A tyrosine flanked by isoleucine and valine marks the middle of a largely hydrophobic loop on the target, a bacterial glycoside hydrolase family protein (possibly one domain of it). The binder is a nanobody, and both chains are numbered sequentially rather than by an antibody scheme. All structures and outcomes here come from computational prediction, not from laboratory measurement.

Target sequence: MLSKKLVRYANSAVSCIYVPISAKMLASFIDFNYNVGEYRFCHSSTVELLNKREYEAACEGMRKYTLSG

Starting nanobody: EVQLVESGGGLVQPGGSLRLSCAASGRIYNVIGMGWYRQAPGKGRELVAGITTRKGTTGYADSVKGRFTISRDNAKNTLYLQMNSLRPEDTAVYYCAFAPINLDEDDDEPYDYWGQGTLVTVSS

Backbone model:
Amino acid sequence: MLSKKLVRYANSAVSCIYVPISAKMLASFIDFNYNVGEYRFCHSSTVELLNKREYEAACEGMRKYTLSG
Amino acid sequence: EVQLVESGGGLVQPGGSLRLSCAASGRIYNVIGMGWYRQAPGKGRELVAGITTRKGTTGYADSVKGRFTISRDNAKNTLYLQMNSLRPEDTAVYYCAFAPINLDEDDDEPYDYWGQGTLVTVSS
Repeated sequence: MLSKKLVRYANSAVSCIYVPISAKMLASFIDFNYNVGEYRFCHSSTVELLNKREYEAACEGMRKYTLSG
Repeated sequence: EVQLVESGGGLVQPGGSLRLSCAASGRIYNVIGMGWYRQAPGKGRELVAGITTRKGTTGYADSVKGRFTISRDNAKNTLYLQMNSLRPEDTAVYYCAFAPINLDEDDDEPYDYWGQGTLVTVSS
């Protein structure tokens, strides 16, 4: 049940990721993409590390952009 | 239900070229990207090249930039790796992988689909 805006951000977030992700990871990446925009998201160290399958390192880098809890 | 079959490997001299193919069978849902990986004897598996399904954005390992090109054929549901200027250090088993989003509520681990591999040997 995603709004058109959320669908747009989901499509944008997965446009630069070519490694497997989970629904929880996708939700985090949508939030990240929303906060920094597609250009910065796709050129971030987070996406670079993710696309090398460095999941733990990518998640730690993401904390400084998407922290909410 | 999804099977990935690599082909195009073989023995080639240094400086030669090979084109690898990966054919996917079965229904493939929620795939966001595809990639080629390789594993040399006694070494870990490493990314060679990746491509996204929506925009076709590519990424390459530094060791292959300018020599290898990843591409896909939407009509044939096939992934390719064009390998030029091959070197002995490119010798490895090459695997293709398709990367889905895992939407299973009971299993929140990423998973992917891997082929069985095709051997590339670069030797003089």

Initially, CDR1 and CDR2 meet the target around Val14 to Tyr18, CDR3 follows it from Val19 to Leu26, and the framework touches target Tyr18 and Arg53. Each step mutates the nanobody that is the best design so far and is compared with it. Mutations are carried forward only where stated.

Step 1 combines p.Ile32Tyr, p.Thr57Ile and p.Ile101Val, and ranks worse. Binder Ile32 and Ile101 originally share target Ile21, while binder Thr57 only grazes the site. The variant has no reliable placement, so contacts cannot show which mutation is responsible.

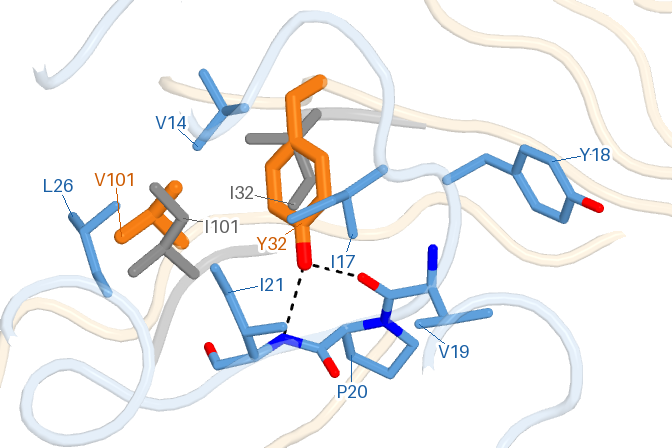
Mutations p.Ile32Tyr and p.Ile101Val near target Val14, Ile21 and Leu26, with old side chains gray, new ones orange and target residues blue. These views use one predicted model apiece and draw its polar contacts as dashes; the discussion ignores those that don't recur across predictions.

In step 2, p.Gly50Val, p.Arg54Glu and p.Leu103Val are predicted to be severely damaging. Binder Arg54 starts against target Asn11, and the other two make only slight contact. Charge reversal or crowding near target Tyr18 could contribute, but the new arrangement is uncertain.

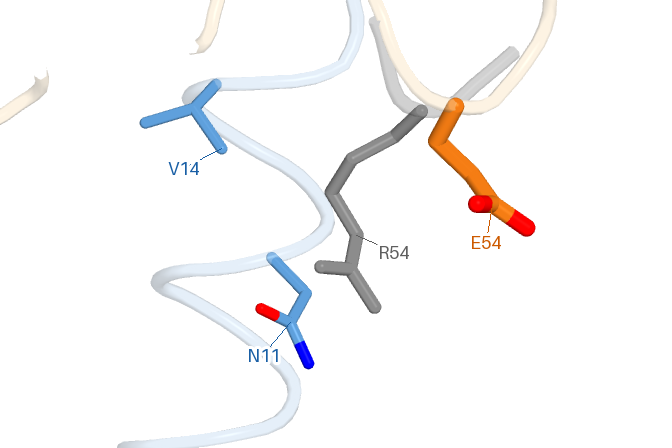
Mutation p.Arg54Glu, overlaid on the earlier pose, beside target Asn11 and Val14.

Step 3, with p.Ile51Met, p.Ile101Phe and p.Asn102Phe, is expected to hurt greatly. Beforehand, binder Ile101 rests on target Ile21 and Leu26, and binder Asn102 forms backbone hydrogen bonds with target Ile21 and Ala23. Two aromatic rings may crowd this close pairing; no dependable complex emerges.

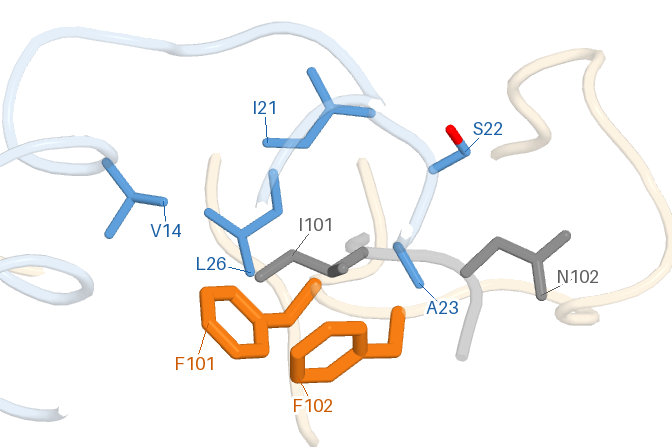
Mutations p.Ile101Phe and p.Asn102Phe with target Ile21, Ala23 and Leu26.

The mutations of step 4, p.Thr57Ser, p.Ile101Asn and p.Asp112Ala, are computed to be highly unfavorable. They make a hydrophobic CDR3 contact polar and remove the carboxylate that pairs with target Arg53. Either loss might explain why the variant cannot be placed with confidence.

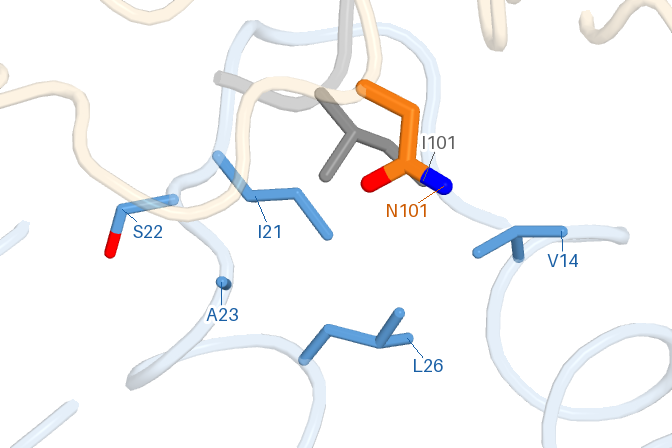
Mutation p.Ile101Asn, superposed on the earlier pose, near target Ile21 and Leu26.

Step 5 introduces p.Ile32Pro, p.Arg54Ser and p.Asp108Leu, which are expected to reduce affinity sharply. All three replace contacting residues, including the acid that forms a salt bridge with target Lys24. Proline may also distort CDR1, although the predicted geometry is too doubtful to tell.

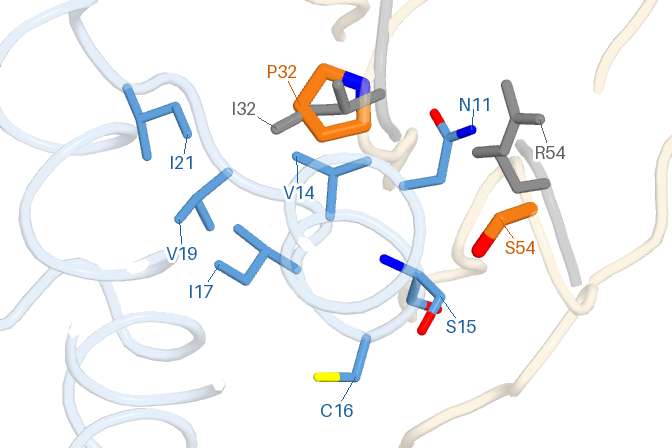
Mutations p.Ile32Pro and p.Arg54Ser, set on the earlier pose, with target Asn11, Val14 and Ile17.

With p.Gly50Tyr, p.Thr57Asp and p.Ala99Ile, step 6 ranks far worse. The binder's small Gly50 and Ala99 face the target's Tyr18 to Pro20 stretch. No convincing pose results, perhaps because larger side chains hold that loop away.

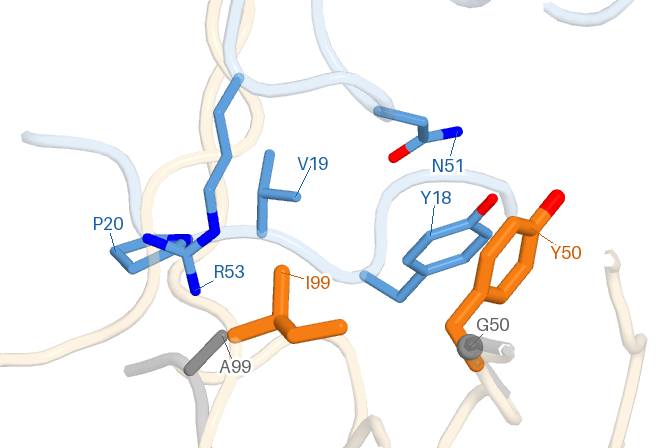
Mutations p.Ala99Ile and p.Gly50Tyr, overlaid on the earlier pose, near target Tyr18, Val19 and Pro20.

Step 7 pairs p.Ala99Pro with p.Glu105Leu and is predicted to be very damaging. Binder Ala99 lies against target Val19 and Pro20, whereas binder Glu105 has no lasting partner. Proline could bend the base of CDR3, but no trustworthy structure confirms this.

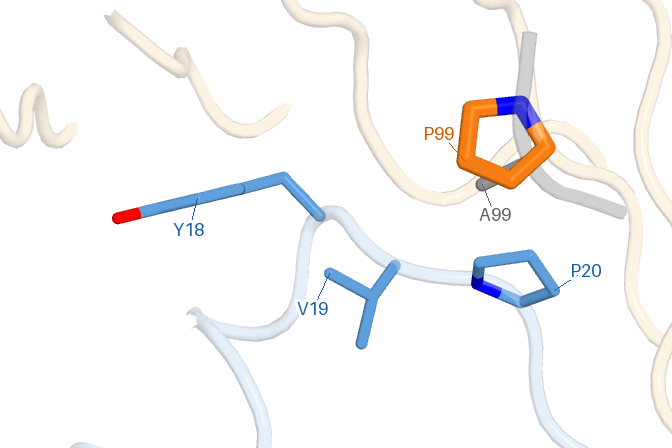
Mutation p.Ala99Pro beside target Tyr18, Val19 and Pro20.

In step 8, p.Ile32Tyr, p.Met34Lys and p.Thr52Ser are expected to help, and all are carried forward. Like isoleucine, binder Tyr32 contacts target Val14 and Ile17, but it also meets target Val19 and hydrogen-bonds to the backbone there and at target Ile21. Binder Ser52 keeps the bond to the backbone of target Ser15 with less packing, and binder Lys34 remains marginal. Binder Lys55 gains a backbone bond to target Ser15, while CDR3 gives up some contact with target Ile21. Tyrosine plausibly suits a greasy patch edged by free backbone groups, yet it was also present in step 1, so its companions matter.

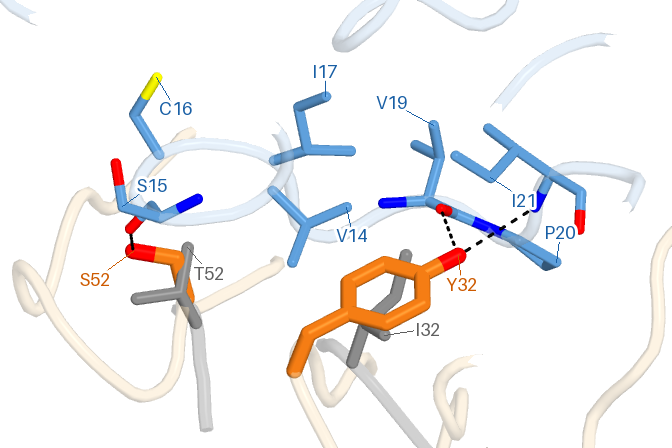
Mutations p.Ile32Tyr and p.Thr52Ser with target Val14, Ser15, Val19 and Ile21.

Step 9 makes p.Tyr32Leu, p.Leu103Tyr and p.Glu109Asp, a set computed to be strongly unfavorable. Binder Leu32 still covers target Val14 and Ile17 but cannot supply tyrosine's hydrogen bonds, a likely cost. Binder residue 103 exchanges target Leu6 for Val7, and residue 109 loses a faint contact.

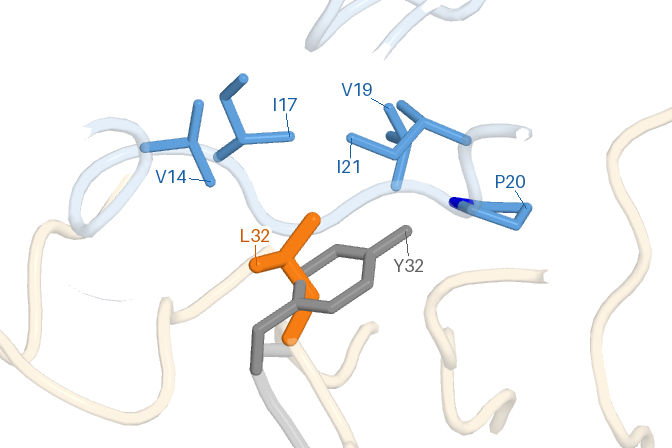
Mutation p.Tyr32Leu among target Val14, Ile17 and Ile21.

Together, p.Tyr32Phe, p.Gly33Leu and p.Ile51Tyr rank far worse in step 10. Phenylalanine lacks the hydroxyl for bonding to the target backbone, and leucine adds bulk where glycine skims target Ile17 and Tyr18. Without a credible pose, both explanations remain conjecture.

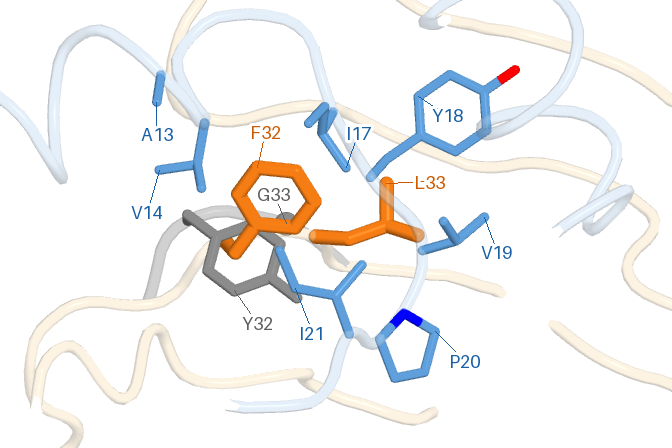
Mutations p.Tyr32Phe and p.Gly33Leu, superposed on the earlier pose, near target Ile17, Tyr18 and Val19.

Step 11 brings p.Tyr29Ser and p.Thr57Ile, which are expected to enhance affinity and are both retained. Binder residue 29 has no stable target contact in either form, while residue 57 touches target Cys16 before and after. Isoleucine may better match that nonpolar side chain, though the contacts offer no clear explanation, and binder Tyr37 even loses its hydrogen bond to target Arg53.

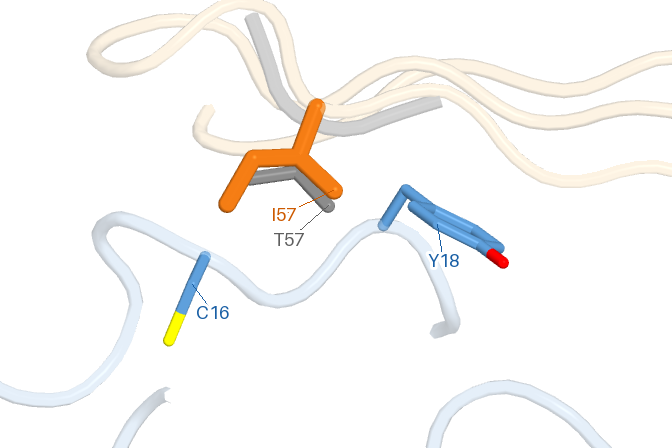
Mutation p.Thr57Ile beside target Cys16 and Tyr18.

For step 12, p.Gly59Pro, p.Ile101Leu and p.Asp112Gly are expected to hurt badly. Binder Leu101 keeps target Val14 but trades Asn11 for Leu26, and binder Gly112 largely releases target Pro20. Binder Pro59 gains contact with target Tyr18 as binder Leu47 loses it, and the bond from binder Ser52 to target Ser15 disappears. The new packing apparently fails to repay these losses.

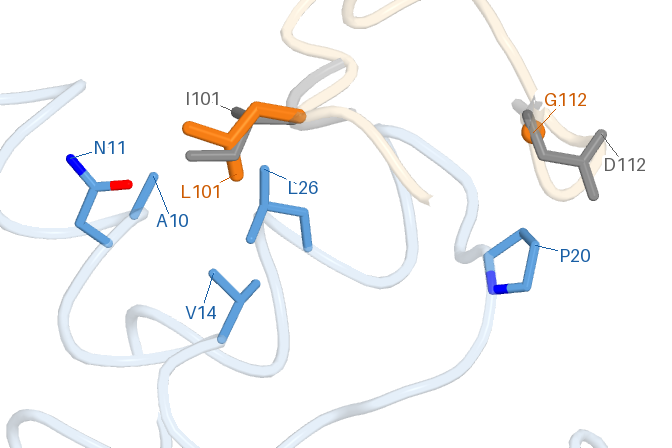
Mutations p.Ile101Leu and p.Asp112Gly with target Val14, Pro20 and Leu26.

Step 13, comprising p.Ile28Thr, p.Thr53Val and p.Glu105Leu, is predicted to be advantageous, and all three are kept. Where glutamate hardly reaches target Ala23, binder Leu105 lies against both Ala23 and Lys24, whose methyl group and aliphatic stem could suit leucine. Binder Tyr37 regains its bond to target Arg53. The other two mutations make no persistent contact but may act indirectly.

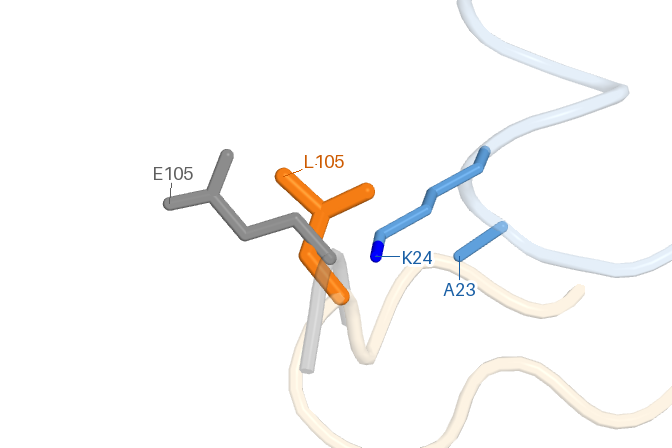
Mutation p.Glu105Leu next to target Ala23 and Lys24.

In step 14, p.Tyr32Trp, p.Ile57Val and p.Asn102Ile are expected to reduce affinity greatly. Of tyrosine's partners, binder Trp32 retains only target Val14, suggesting that the larger ring fits poorly. Binder Val57 still touches target Cys16, and binder Ile102 pairs with the backbone of target Ala23 where asparagine simply made contact.

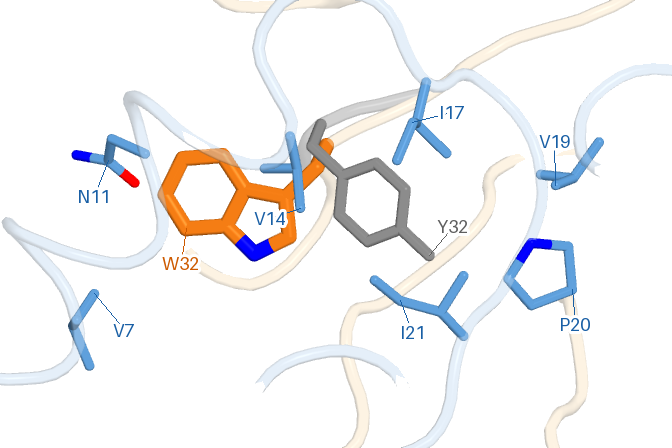
Mutation p.Tyr32Trp near target Val14, Ile17, Val19 and Ile21.

Step 15 applies p.Tyr32Val, p.Arg54Ser and p.Pro110Thr and is computed to be unfavorable. Binder Val32 reaches only target Val14, and binder Ser54 loses arginine's hydrogen bond to the backbone of target Asn11. Binder Thr110 holds target Pro20 and Ile21 but drops Ser22 and Met25, so the cost may be shared.

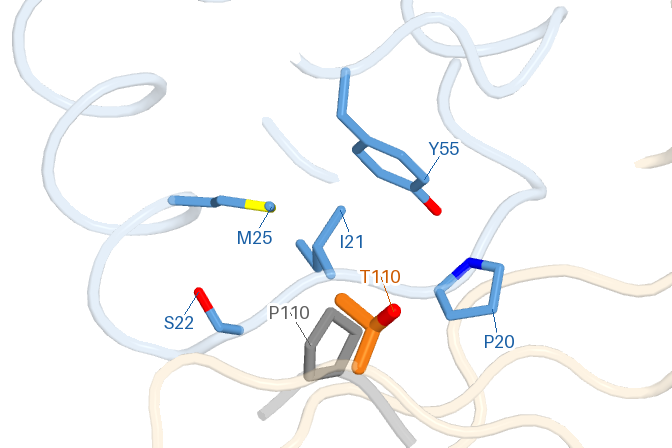
Mutation p.Pro110Thr with target Pro20, Ile21, Ser22 and Met25.

The pair in step 16, p.Thr58Leu and p.Ile101Val, ranks far worse. Going in, binder Ile101 leans on target Val14 and binder Thr58 brushes target Tyr18. Valine may be too short or leucine too bulky, and the poorly defined complex cannot distinguish these.

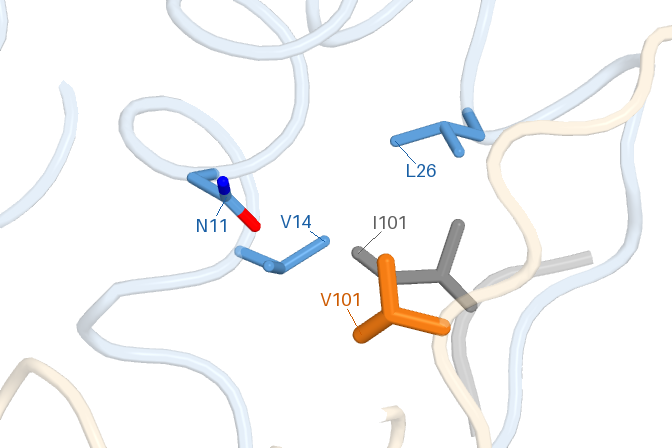
Mutation p.Ile101Val, set on the earlier pose, near target Asn11, Val14 and Leu26.

Step 17 joins p.Tyr32Leu, p.Ile57Val and p.Thr58Val, and is predicted to be damaging. Both valines preserve their predecessors' contacts. Binder Leu32 spreads over target Val14, Ile17, Tyr18 and Ile21 without hydrogen bonds, and binder Lys55 loses packing against target Glu38 and Cys42. Nonpolar contact alone again seems a poor substitute for tyrosine.

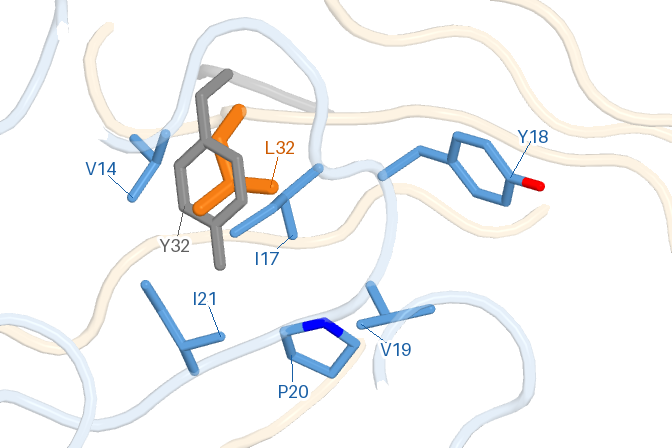
Mutation p.Tyr32Leu amid target Val14, Ile17, Tyr18 and Ile21.

In step 18, p.Gly33Arg, p.Gly50Ser and p.Asp112Ser are computed to be deeply unfavorable. Both binder glycines sit near target Tyr18, and the aspartate rests on target Pro20. Crowding of the loop is plausible, but the variant's position is unresolved.

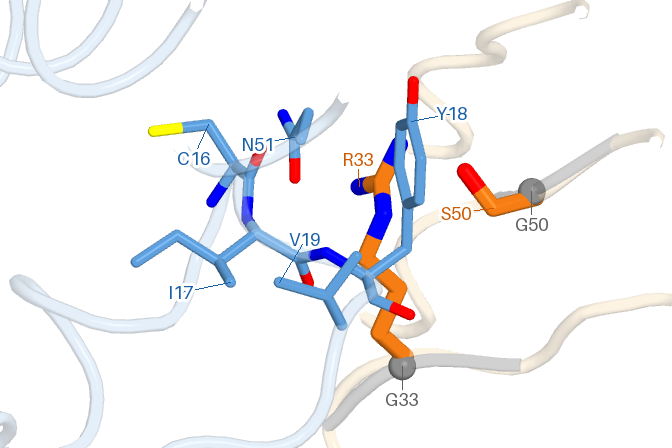
Mutations p.Gly33Arg and p.Gly50Ser, overlaid on the earlier pose, around target Ile17, Tyr18 and Val19.

The best design overall comes from step 13, ranks far better than the start and has a confidently predicted interface. It carries p.Ile28Thr, p.Tyr29Ser, p.Ile32Tyr, p.Met34Lys, p.Thr52Ser, p.Thr53Val, p.Thr57Ile and p.Glu105Leu.

Final nanobody: EVQLVESGGGLVQPGGSLRLSCAASGRTSNVYGKGWYRQAPGKGRELVAGISVRKGITGYADSVKGRFTISRDNAKNTLYLQMNSLRPEDTAVYYCAFAPINLDLDDDEPYDYWGQGTLVTVSS

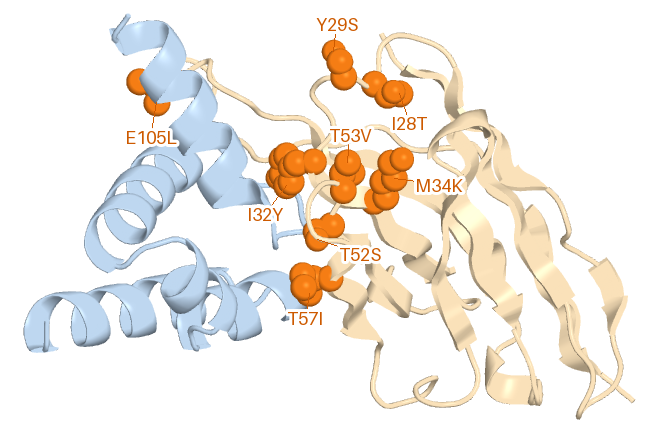
The final complex, with the target pale blue, the binder pale orange and side chains that differ from the start as orange spheres.

The predictions favor a binder that covers this target's hydrophobic loop while hydrogen-bonding to its backbone, although no mutation was tested alone. Tyrosine at binder position 32 does both jobs, and every set that replaces it ranks worse. In CDR2, the favored design offers a small hydroxyl side chain at 52 for target Ser15, arginine at 54 for target Asn11, lysine at 55 for target Glu38 and a nonpolar residue at 57 for target Cys16. In CDR3, it places isoleucine at 101 on target Val14, leucine at 105 on target Ala23, an acid at 108 against target Lys24, and proline at 110 and aspartate at 112 on target Pro20. Framework Tyr37 and Leu47 hold target Arg53.

The predictions disfavor combinations that enlarge binder Gly33, Gly50 or Ala99, or that replace binder Arg54, Ile101 or Asp112. They point toward leaving room around target Tyr18 and against trading hydrogen bonds to the target backbone for extra hydrophobic bulk.